User: What is the target?

Model: It is a HypC/HybG/HupF family hydrogenase formation chaperone from a Candidatus Woesearchaeota archaeon. The site spans strands, adjoining loops and part of a helix.

User: Here is the target sequence: MCLAIPGKVVKVEKGFATIDYSGEQRKASTELVDVDAGDYVIVQAQFIIQKIPEKEAIEAIKVWQDKK

And here is the starting design, a 93-residue minibinder: SEAKRLILNIIRMIREGSPYGPAKHLFLPPFSSPESREALEAFANGEISPEEAVRRLIRYMSPRNLRRLARFLSRFDDPEAREAAALIERYLQ

A model of the two together, with the target as the first chain:
Amino acid sequence: MCLAIPGKVVKVEKGFATIDYSGEQRKASTELVDVDAGDYVIVQAQFIIQKIPEKEAIEAIKVWQDKK
Amino acid sequence: SEAKRLILNIIRMIREGSPYGPAKHLFLPPFSSPESREALEAFANGEISPEEAVRRLIRYMSPRNLRRLARFLSRFDDPEAREAAALIERYLQ
Repeated sequence: MCLAIPGKVVKVEKGFATIDYSGEQRKASTELVDVDAGDYVIVQAQFIIQKIPEKEAIEAIKVWQDKK
Repeated sequence: SEAKRLILNIIRMIREGSPYGPAKHLFLPPFSSPESREALEAFANGEISPEEAVRRLIRYMSPRNLRRLARFLSRFDDPEAREAAALIERYLQ
């Protein structure tokens, strides 16, 4: 499970969402999970596979940032 | 293949939980029933053909979820995933 840091949904389009990773934005498919702007998500293979609560997402992002 | 690894990872997360929290936060409609998960798992492990996988899935999955699954599968270059997607779309016509 490589690169499983949470990202924040910035906007949702038809079939895709734009996900922010500390200023770097990437797109992911919403075919598996419906999301709204502001949600925190886990992405694999360019698909959103999980929504996670904000508190858990922030903690996971902190762990990632401290490893840098 | 990337498609098949993702299918297996999703099934494992549903059964065992996610490192990011309880599985109850996973809303994955195409994987919603045990029968659908078993068919997808067998397909991803190379145990059944795309035709056999789709034959099982149409029994247990709504047309809406079948369309979502077909669009998911069609995003990959895996020939078997694309064949399964095409078979689903033909069924739904």

How do they fit together?

Model: The binder's first and fourth helices face target Gln44 and Phe47 and the loop around Glu31 and Leu32, while a long binder loop runs past target Gln50 toward Ile52. All structures and binding effects here, however believable, are computed rather than measured. Each candidate is compared with the parent, the best design so far.

User: Should R75F be considered a predicted downgrade from the starting design?

Model: No, an upgrade, and it becomes the parent. Binder Arg75, in the fourth helix, lies against target Phe16 and Phe47, whereas Phe75 meets Gln46 and Phe47. Binder Phe76 also gains target Ala45, and Arg68 adds a hydrogen bond to the target's Thr30 backbone. An uncharged ring probably suits the aromatic surface around Phe47.

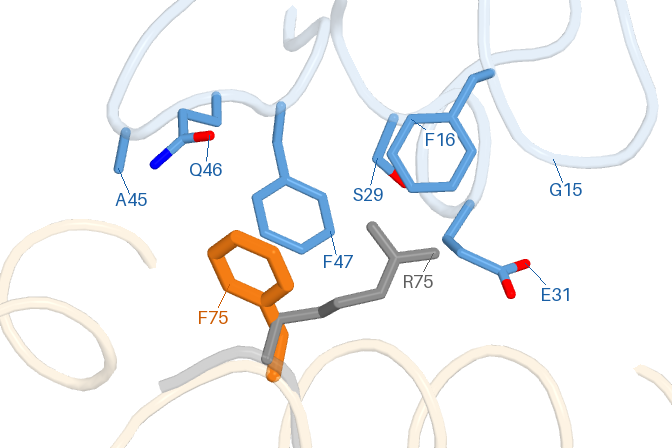
R75F near target Phe16, Gln46 and Phe47, with the old side chain gray, the new one orange and target residues blue. Here and below, any dashes link polar atoms that lie close in one sampled model; the description keeps to bonds found in a majority of the models.

User: Weaker or stronger in the model: the binder with E2A?

Model: Neither, so the parent stays. Binder Glu2, at the start of the first helix, rests against target Ala45, while alanine makes no lasting contact. That peripheral touch apparently contributes little.

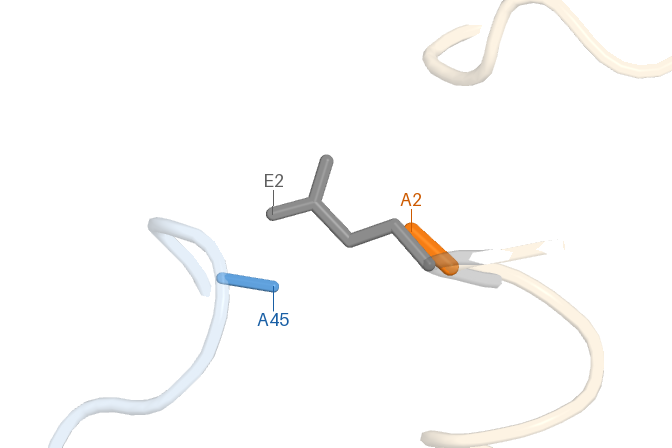
E2A beside target Ala45.

User: Is complex formation predicted to be favoured or disfavoured by S18G + R68K + F76E?

Model: Strongly disfavoured, and the candidate is dropped. In the parent, binder Ser18 hydrogen-bonds to target Gln50, Arg68 engages the target's Thr30 and Glu31 backbone and Asp34, and Phe76 covers Ala45 and Phe47. The candidate cannot be placed reliably on the target. Lost hydrogen bonds or a charge beside Phe47 could be responsible, but the effects cannot be separated.

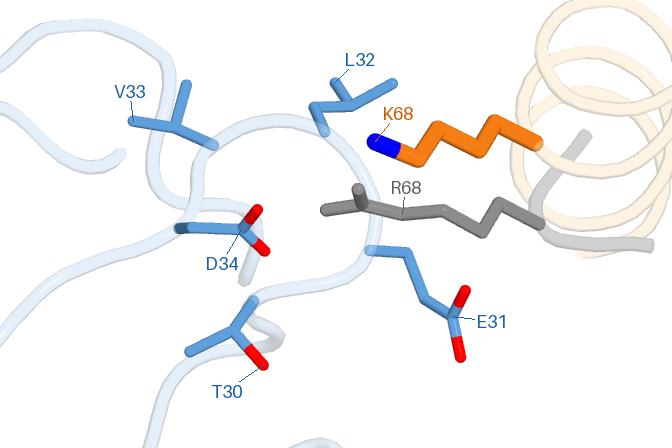
R68K with the target stretch from Thr30 to Asp34.

User: Does R5D count as a step down in the predictions?

Model: No, a step up, and it is carried forward. Neither arginine nor aspartate at this first-helix position touches the target consistently, so contacts do not explain the gain. One possibility is that a negative charge near the helix's amino terminus stabilises the binder.

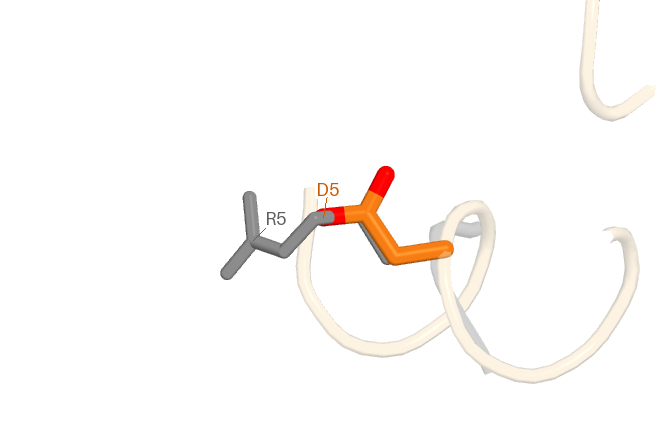
R5D, with no target residue close enough to draw.

User: Is binding expected to be weaker or stronger with S49G?

Model: Neither, and the parent keeps Ser49. This binder loop position has no steady contact with the target as serine or glycine, which fits the neutral result.

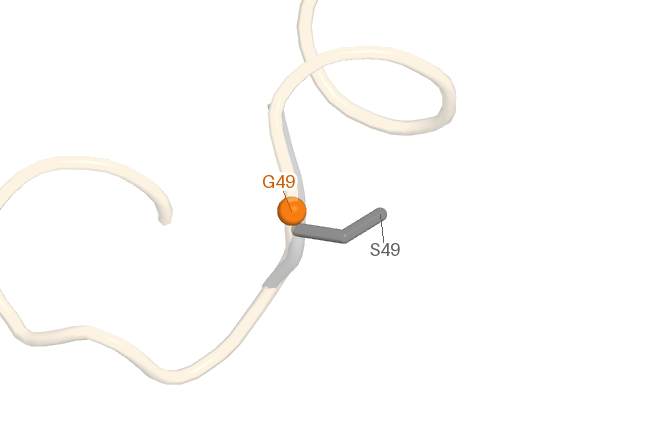
S49G, with no target residue in drawing range.

User: Does F27D + R68L + F72Y favour or disfavour the modelled complex?

Model: It disfavours it heavily, so the parent stands. Binder Phe27 only grazes target Leu32 and Val33, but Arg68 supplies hydrogen bonds and a salt bridge, and Phe72 sits against Leu32 and Phe47. No dependable binding geometry emerges for the candidate. Leucine cannot reproduce arginine's polar bonds, and tyrosine brings a hydroxyl to a greasy patch, though no mutation is individually implicated.

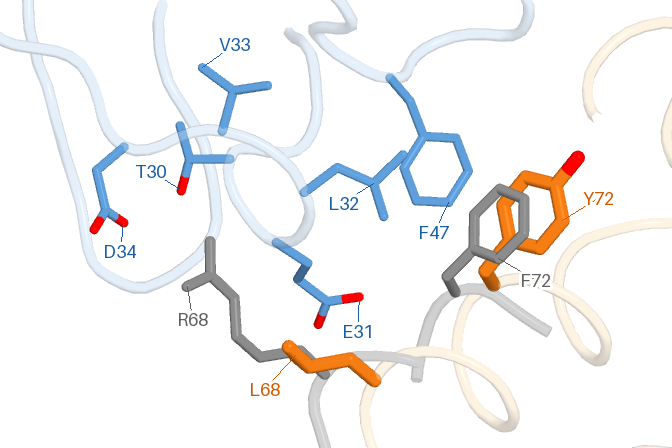
R68L + F72Y near target Glu31, Leu32, Asp34 and Phe47.

User: Would L6Y + S18T + F72V be a computed downgrade?

Model: Yes, a large one, and it is set aside. In the parent, binder Leu6 contacts target Gln44 and Phe47, Ser18 bonds to Gln50, and Phe72 covers Leu32 and Phe47. The candidate's placement is too uncertain to describe. Enlarging one neighbour of Phe47 while shrinking another may spoil the fit, and the branched threonine could also matter.

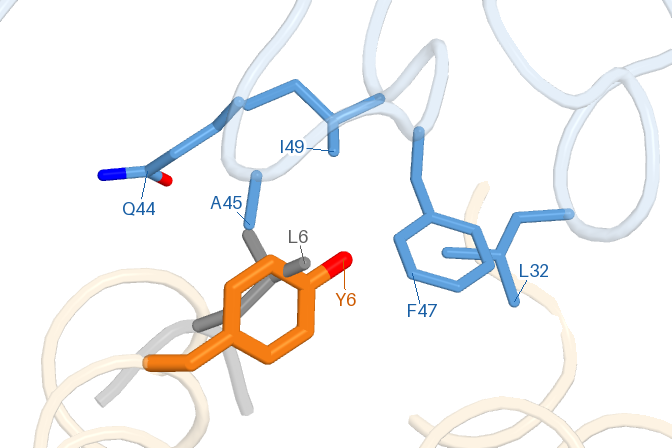
L6Y among target Leu32, Gln44, Ala45, Phe47 and Ile49.

User: Weaker or stronger, as predicted, with L28P?

Model: Weaker, so it is not adopted. Leu28, in the binder's long loop, touches target Val33 and Ile49, and proline keeps both while adding Leu32. Elsewhere, binder Leu26 loses target Gln50, Phe75 loses Gln46, and Arg68 trades its backbone bond from Thr30 to Leu32. Proline's rigid backbone may shift the interface unhelpfully in this version of the loop.

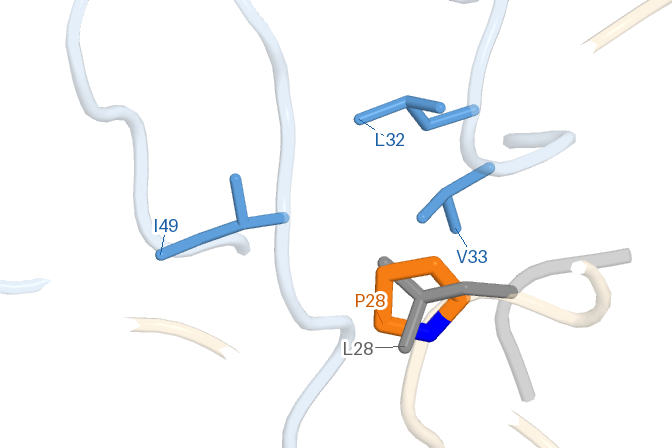
L28P beside target Leu32, Val33 and Ile49.

User: Is complex formation expected to be favoured or disfavoured by F27R + L28P + P30Y?

Model: Favoured, and this becomes the parent. Binder Tyr30 lies against target Glu31 and hydrogen-bonds to it, where Pro30 touches Leu32. Pro28 now contacts Leu32, which Arg27 only brushes. Binder Ile10 moves from target Ile49 to Leu32, Asn9 settles against Gln44, and Met13 gains Gln50 as Leu26 leaves it. Since L28P alone is unfavourable, its neighbours apparently offset its cost or reshape the loop to suit it.

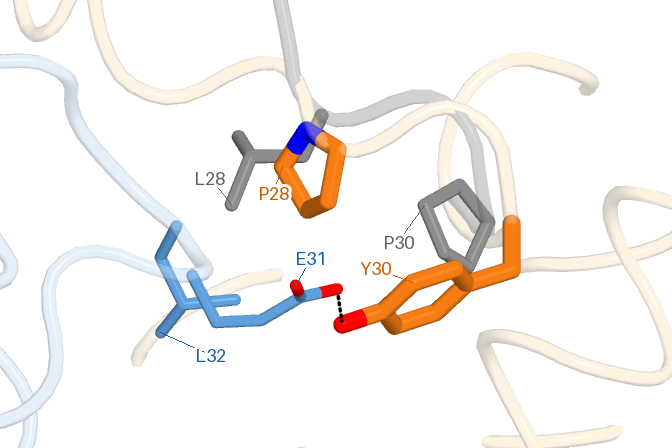
L28P + P30Y near target Glu31 and Leu32, with the old binder laid onto the new pose.

User: Should L26E be considered a downgrade in the model?

Model: Yes, a severe one, and Leu26 stays. This binder loop residue covers target Leu32 and Val33, while glutamate merely skims Val33 and Lys51. The binder also loses Gly21's backbone bond to target Gln50 and His25's contact with Lys51. A carboxylate is probably a poor partner for the hydrophobic patch, unsettling the surrounding loop.

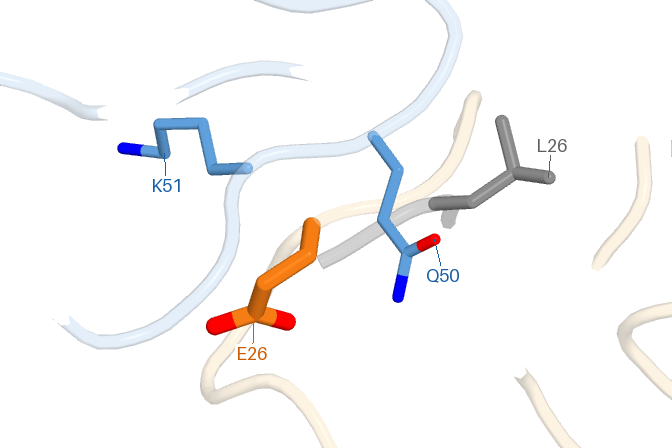
L26E near target Gln50 and Lys51, with the old binder superposed on the new pose.

User: Is predicted binding weaker or stronger with Y20D?

Model: Weaker, so the parent is retained. From the long loop, binder Tyr20 reaches target Ile42, Ile52 and Ala60 and hydrogen-bonds to the Ala4 backbone. Aspartate holds none of these, and binder Ser18 loses its bond to target Gln50. The pocket seems to want a large ring with a polar tip.

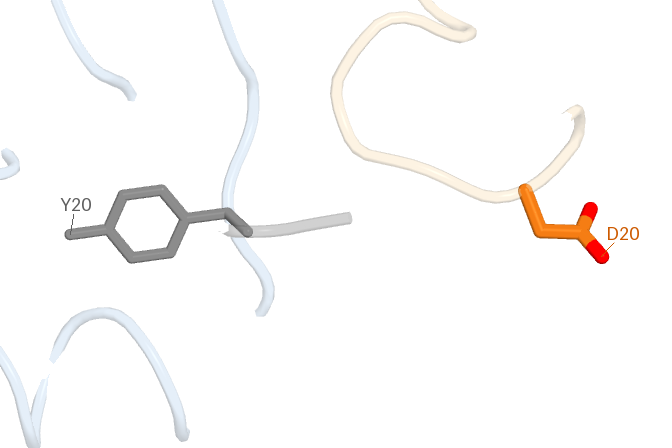
Y20D, with the old binder laid onto the new pose and no target residue near enough to draw.

User: Does L26G favour or disfavour the computed complex?

Model: It disfavours it greatly and is discarded. Glycine gives up the binder's cover of target Leu32 and Val33, hardly reaching Leu32. Binder Tyr20 shifts from the target's Ala4 backbone toward Lys51 and Pro53, and Ser18 loses Gln50. As no charge is introduced, leucine's nonpolar bulk itself appears to matter, though glycine's flexibility may add to the loss.

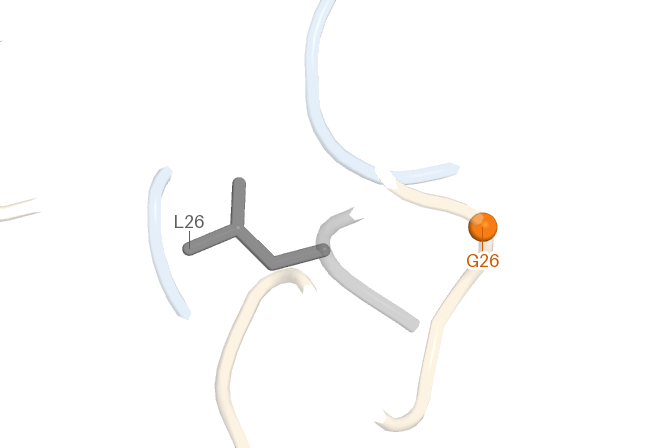
L26G, with the old binder overlaid on the new pose and no target residue in drawing range.

User: Is Y30F expected to be a downgrade from the parent?

Model: Yes, a downgrade, so Tyr30 remains. Without the hydroxyl, this binder ring loses its bond to target Glu31 and moves onto Leu32, which binder Ile10 and Pro28 no longer contact. A new salt bridge from binder Arg71 to Glu31 does not make up for it. The hydroxyl probably holds the ring in a useful position.

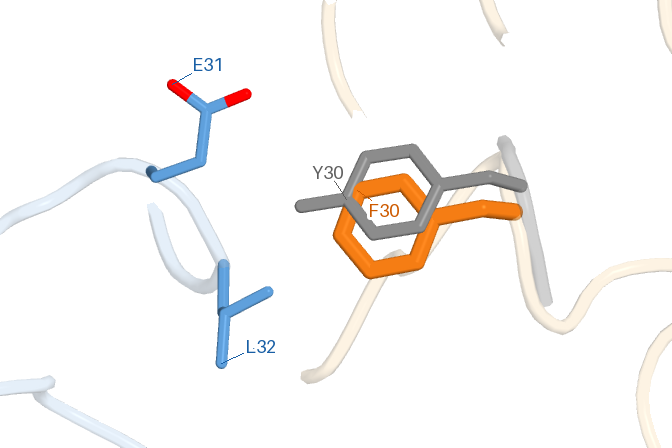
Y30F beside target Glu31 and Leu32.

User: Weaker or stronger in the predictions: the binder with L26K?

Model: Weaker, and the parent is unchanged. Lysine only brushes target Leu32, Val33 and Asp34, and binder Tyr20 slips away from target Ala4, Ile42 and Ala60. The loss is smaller than with glutamate or glycine, perhaps because lysine has a long hydrocarbon stem and a charge compatible with Asp34.

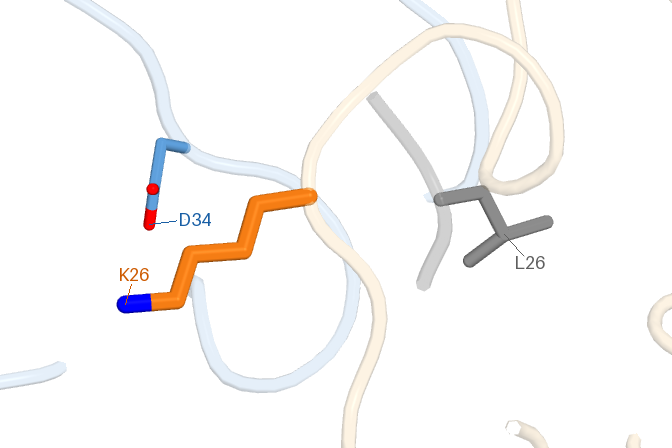
L26K near target Asp34, with the old binder laid onto the new pose.

User: Is the modelled complex favoured or disfavoured by N9L + P22Q + R68H?

Model: Disfavoured, so none is kept. Binder Leu9 touches target Met1, Leu3 and Gln44 but cannot make Asn9's hydrogen bond to Gln44. His68 scarcely reaches target Glu31, which Arg68 holds by a backbone bond and a salt bridge. Binder position 22 only grazes target Gln50 either way, and Tyr20 loses its bond to Ala4. The added packing seems not to repay the lost polar bonds, though the blame cannot be divided.

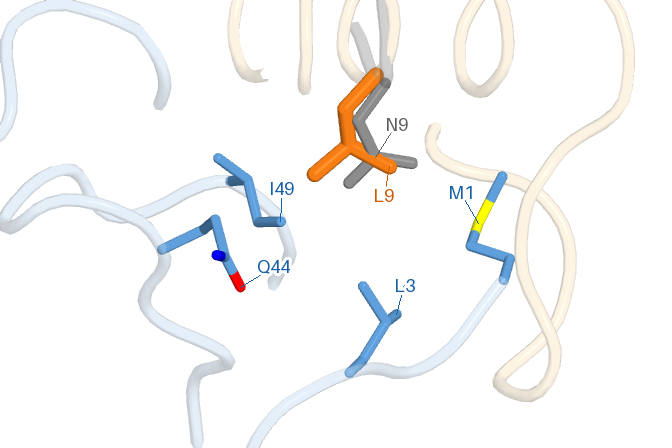
N9L among target Met1, Leu3, Gln44 and Ile49.

User: Should I11V be regarded as a predicted downgrade?

Model: No, an upgrade, and it becomes the parent. Neither isoleucine nor valine at this position in the binder's first helix makes steady contact with the target. The contacts leave the gain unexplained, although a change in the binder's internal packing is conceivable.

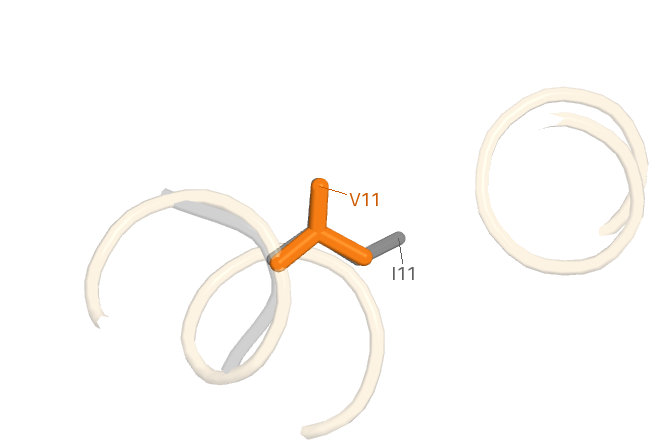
I11V, with no target residue close enough to show.

User: Is computed binding weaker or stronger with E2L + S18N + F75L?

Model: Much weaker, and the candidate is dropped. Binder Leu2 hardly meets target Ala45, Asn18 preserves the bond to Gln50, and Leu75 keeps Phe47 but loses Gln46. Binder Leu26 also leaves target Leu32 and Val33, and Tyr20 loses its Ala4 bond. Given that E2A is neutral, a disturbed loop or the missing ring seems the likelier cause, but neither is isolated.

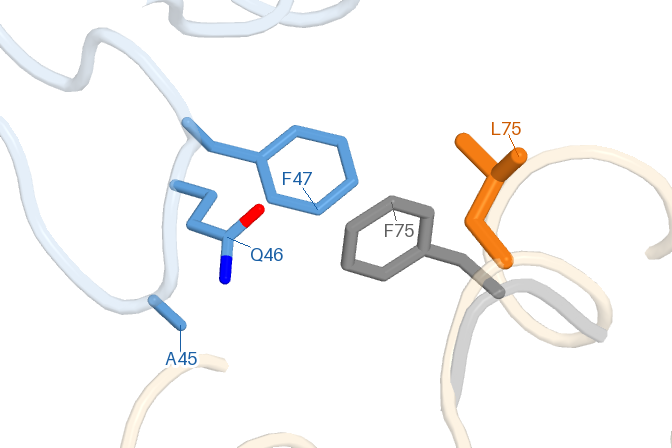
F75L beside target Ala45, Gln46 and Phe47.

User: Is complex formation predicted to be favoured or disfavoured by L6V + L26Q + P34E?

Model: Sharply disfavoured, so the parent holds. Binder Val6 keeps target Gln44 but loses Leu6's contacts with Ala45 and Phe47. Gln26 turns to target Gln50, abandoning Leu32, Val33 and Ile49. Position 34, in the binder's second helix, has no stable contact before or after. Thinner hydrophobic packing is a plausible cause, consistent with the other replacements of Leu26.

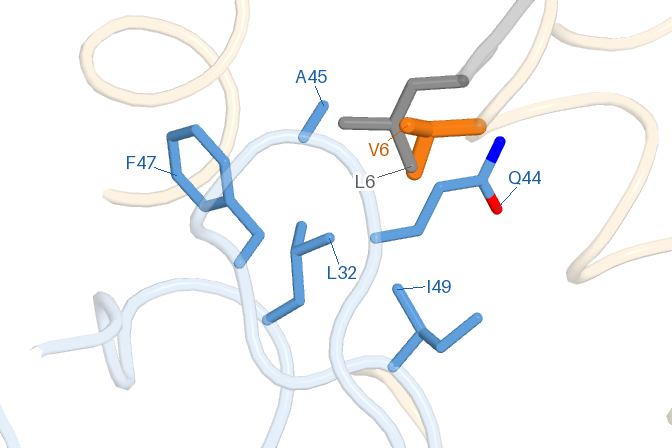
L6V among target Leu32, Gln44, Ala45, Phe47 and Ile49.

User: Would M13A be a downgrade in the model?

Model: Yes, a major one, and Met13 is kept. It extends from the binder's first helix onto target Ile49 and Gln50, whereas alanine makes no lasting contact. Binder Tyr20 also loses target Ala60. Methionine's long, flexible side chain probably fills space that a methyl group leaves empty.

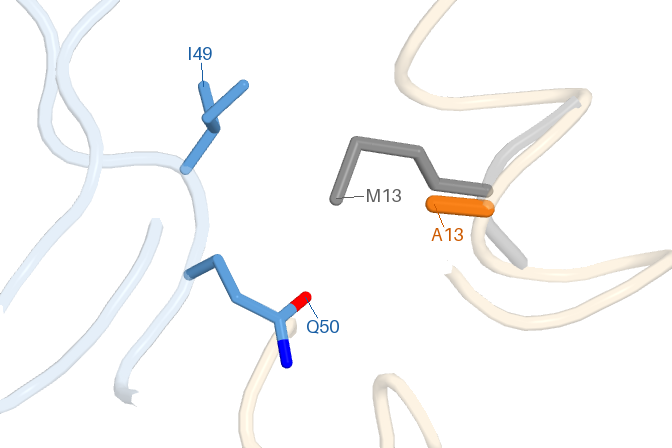
M13A beside target Ile49 and Gln50.

User: Which design comes out best overall?

Model: It carries R5D + I11V + F27R + L28P + P30Y + R75F. It is predicted to bind far better than the starting design, with a confidently modelled interface.

Its sequence is: SEAKDLILNIVRMIREGSPYGPAKHLRPPYFSSPESREALEAFANGEISPEEAVRRLIRYMSPRNLRRLARFLSFFDDPEAREAAALIERYLQ

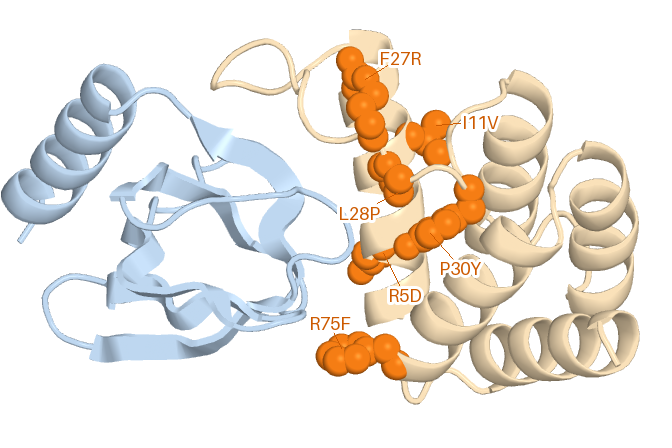
The whole final complex, with the target pale blue, the binder pale orange and side chains that differ from the start as orange spheres.

User: What does this target want from a binder?

Model: The predictions favour nonpolar cover of target Leu32, Val33, Phe47 and Ile49. The clearest needs on the binder are leucine at 26 and a long hydrophobic side chain such as methionine at 13, with phenylalanine preferred over arginine at 75. Binder Leu6, Phe72 and Phe76 surround target Phe47, though they are changed only in combinations.

The predictions also favour tyrosines that both pack and hydrogen-bond: binder Tyr20 by target Ala4, Ile42 and Ile52, and binder Tyr30 at target Glu31. Binder Asn9, Ser18 and Arg68 add polar links to target Gln44, Gln50 and Glu31, again without individual tests. Binder positions 2 and 49 tolerate the small residues tried, while Asp5 and Val11 help without steady target contact.

The changes they discourage are charge or lost bulk at binder position 26, a short side chain at 13 or 20, removal of the Tyr30 hydroxyl, and proline at 28 without its accompanying loop mutations.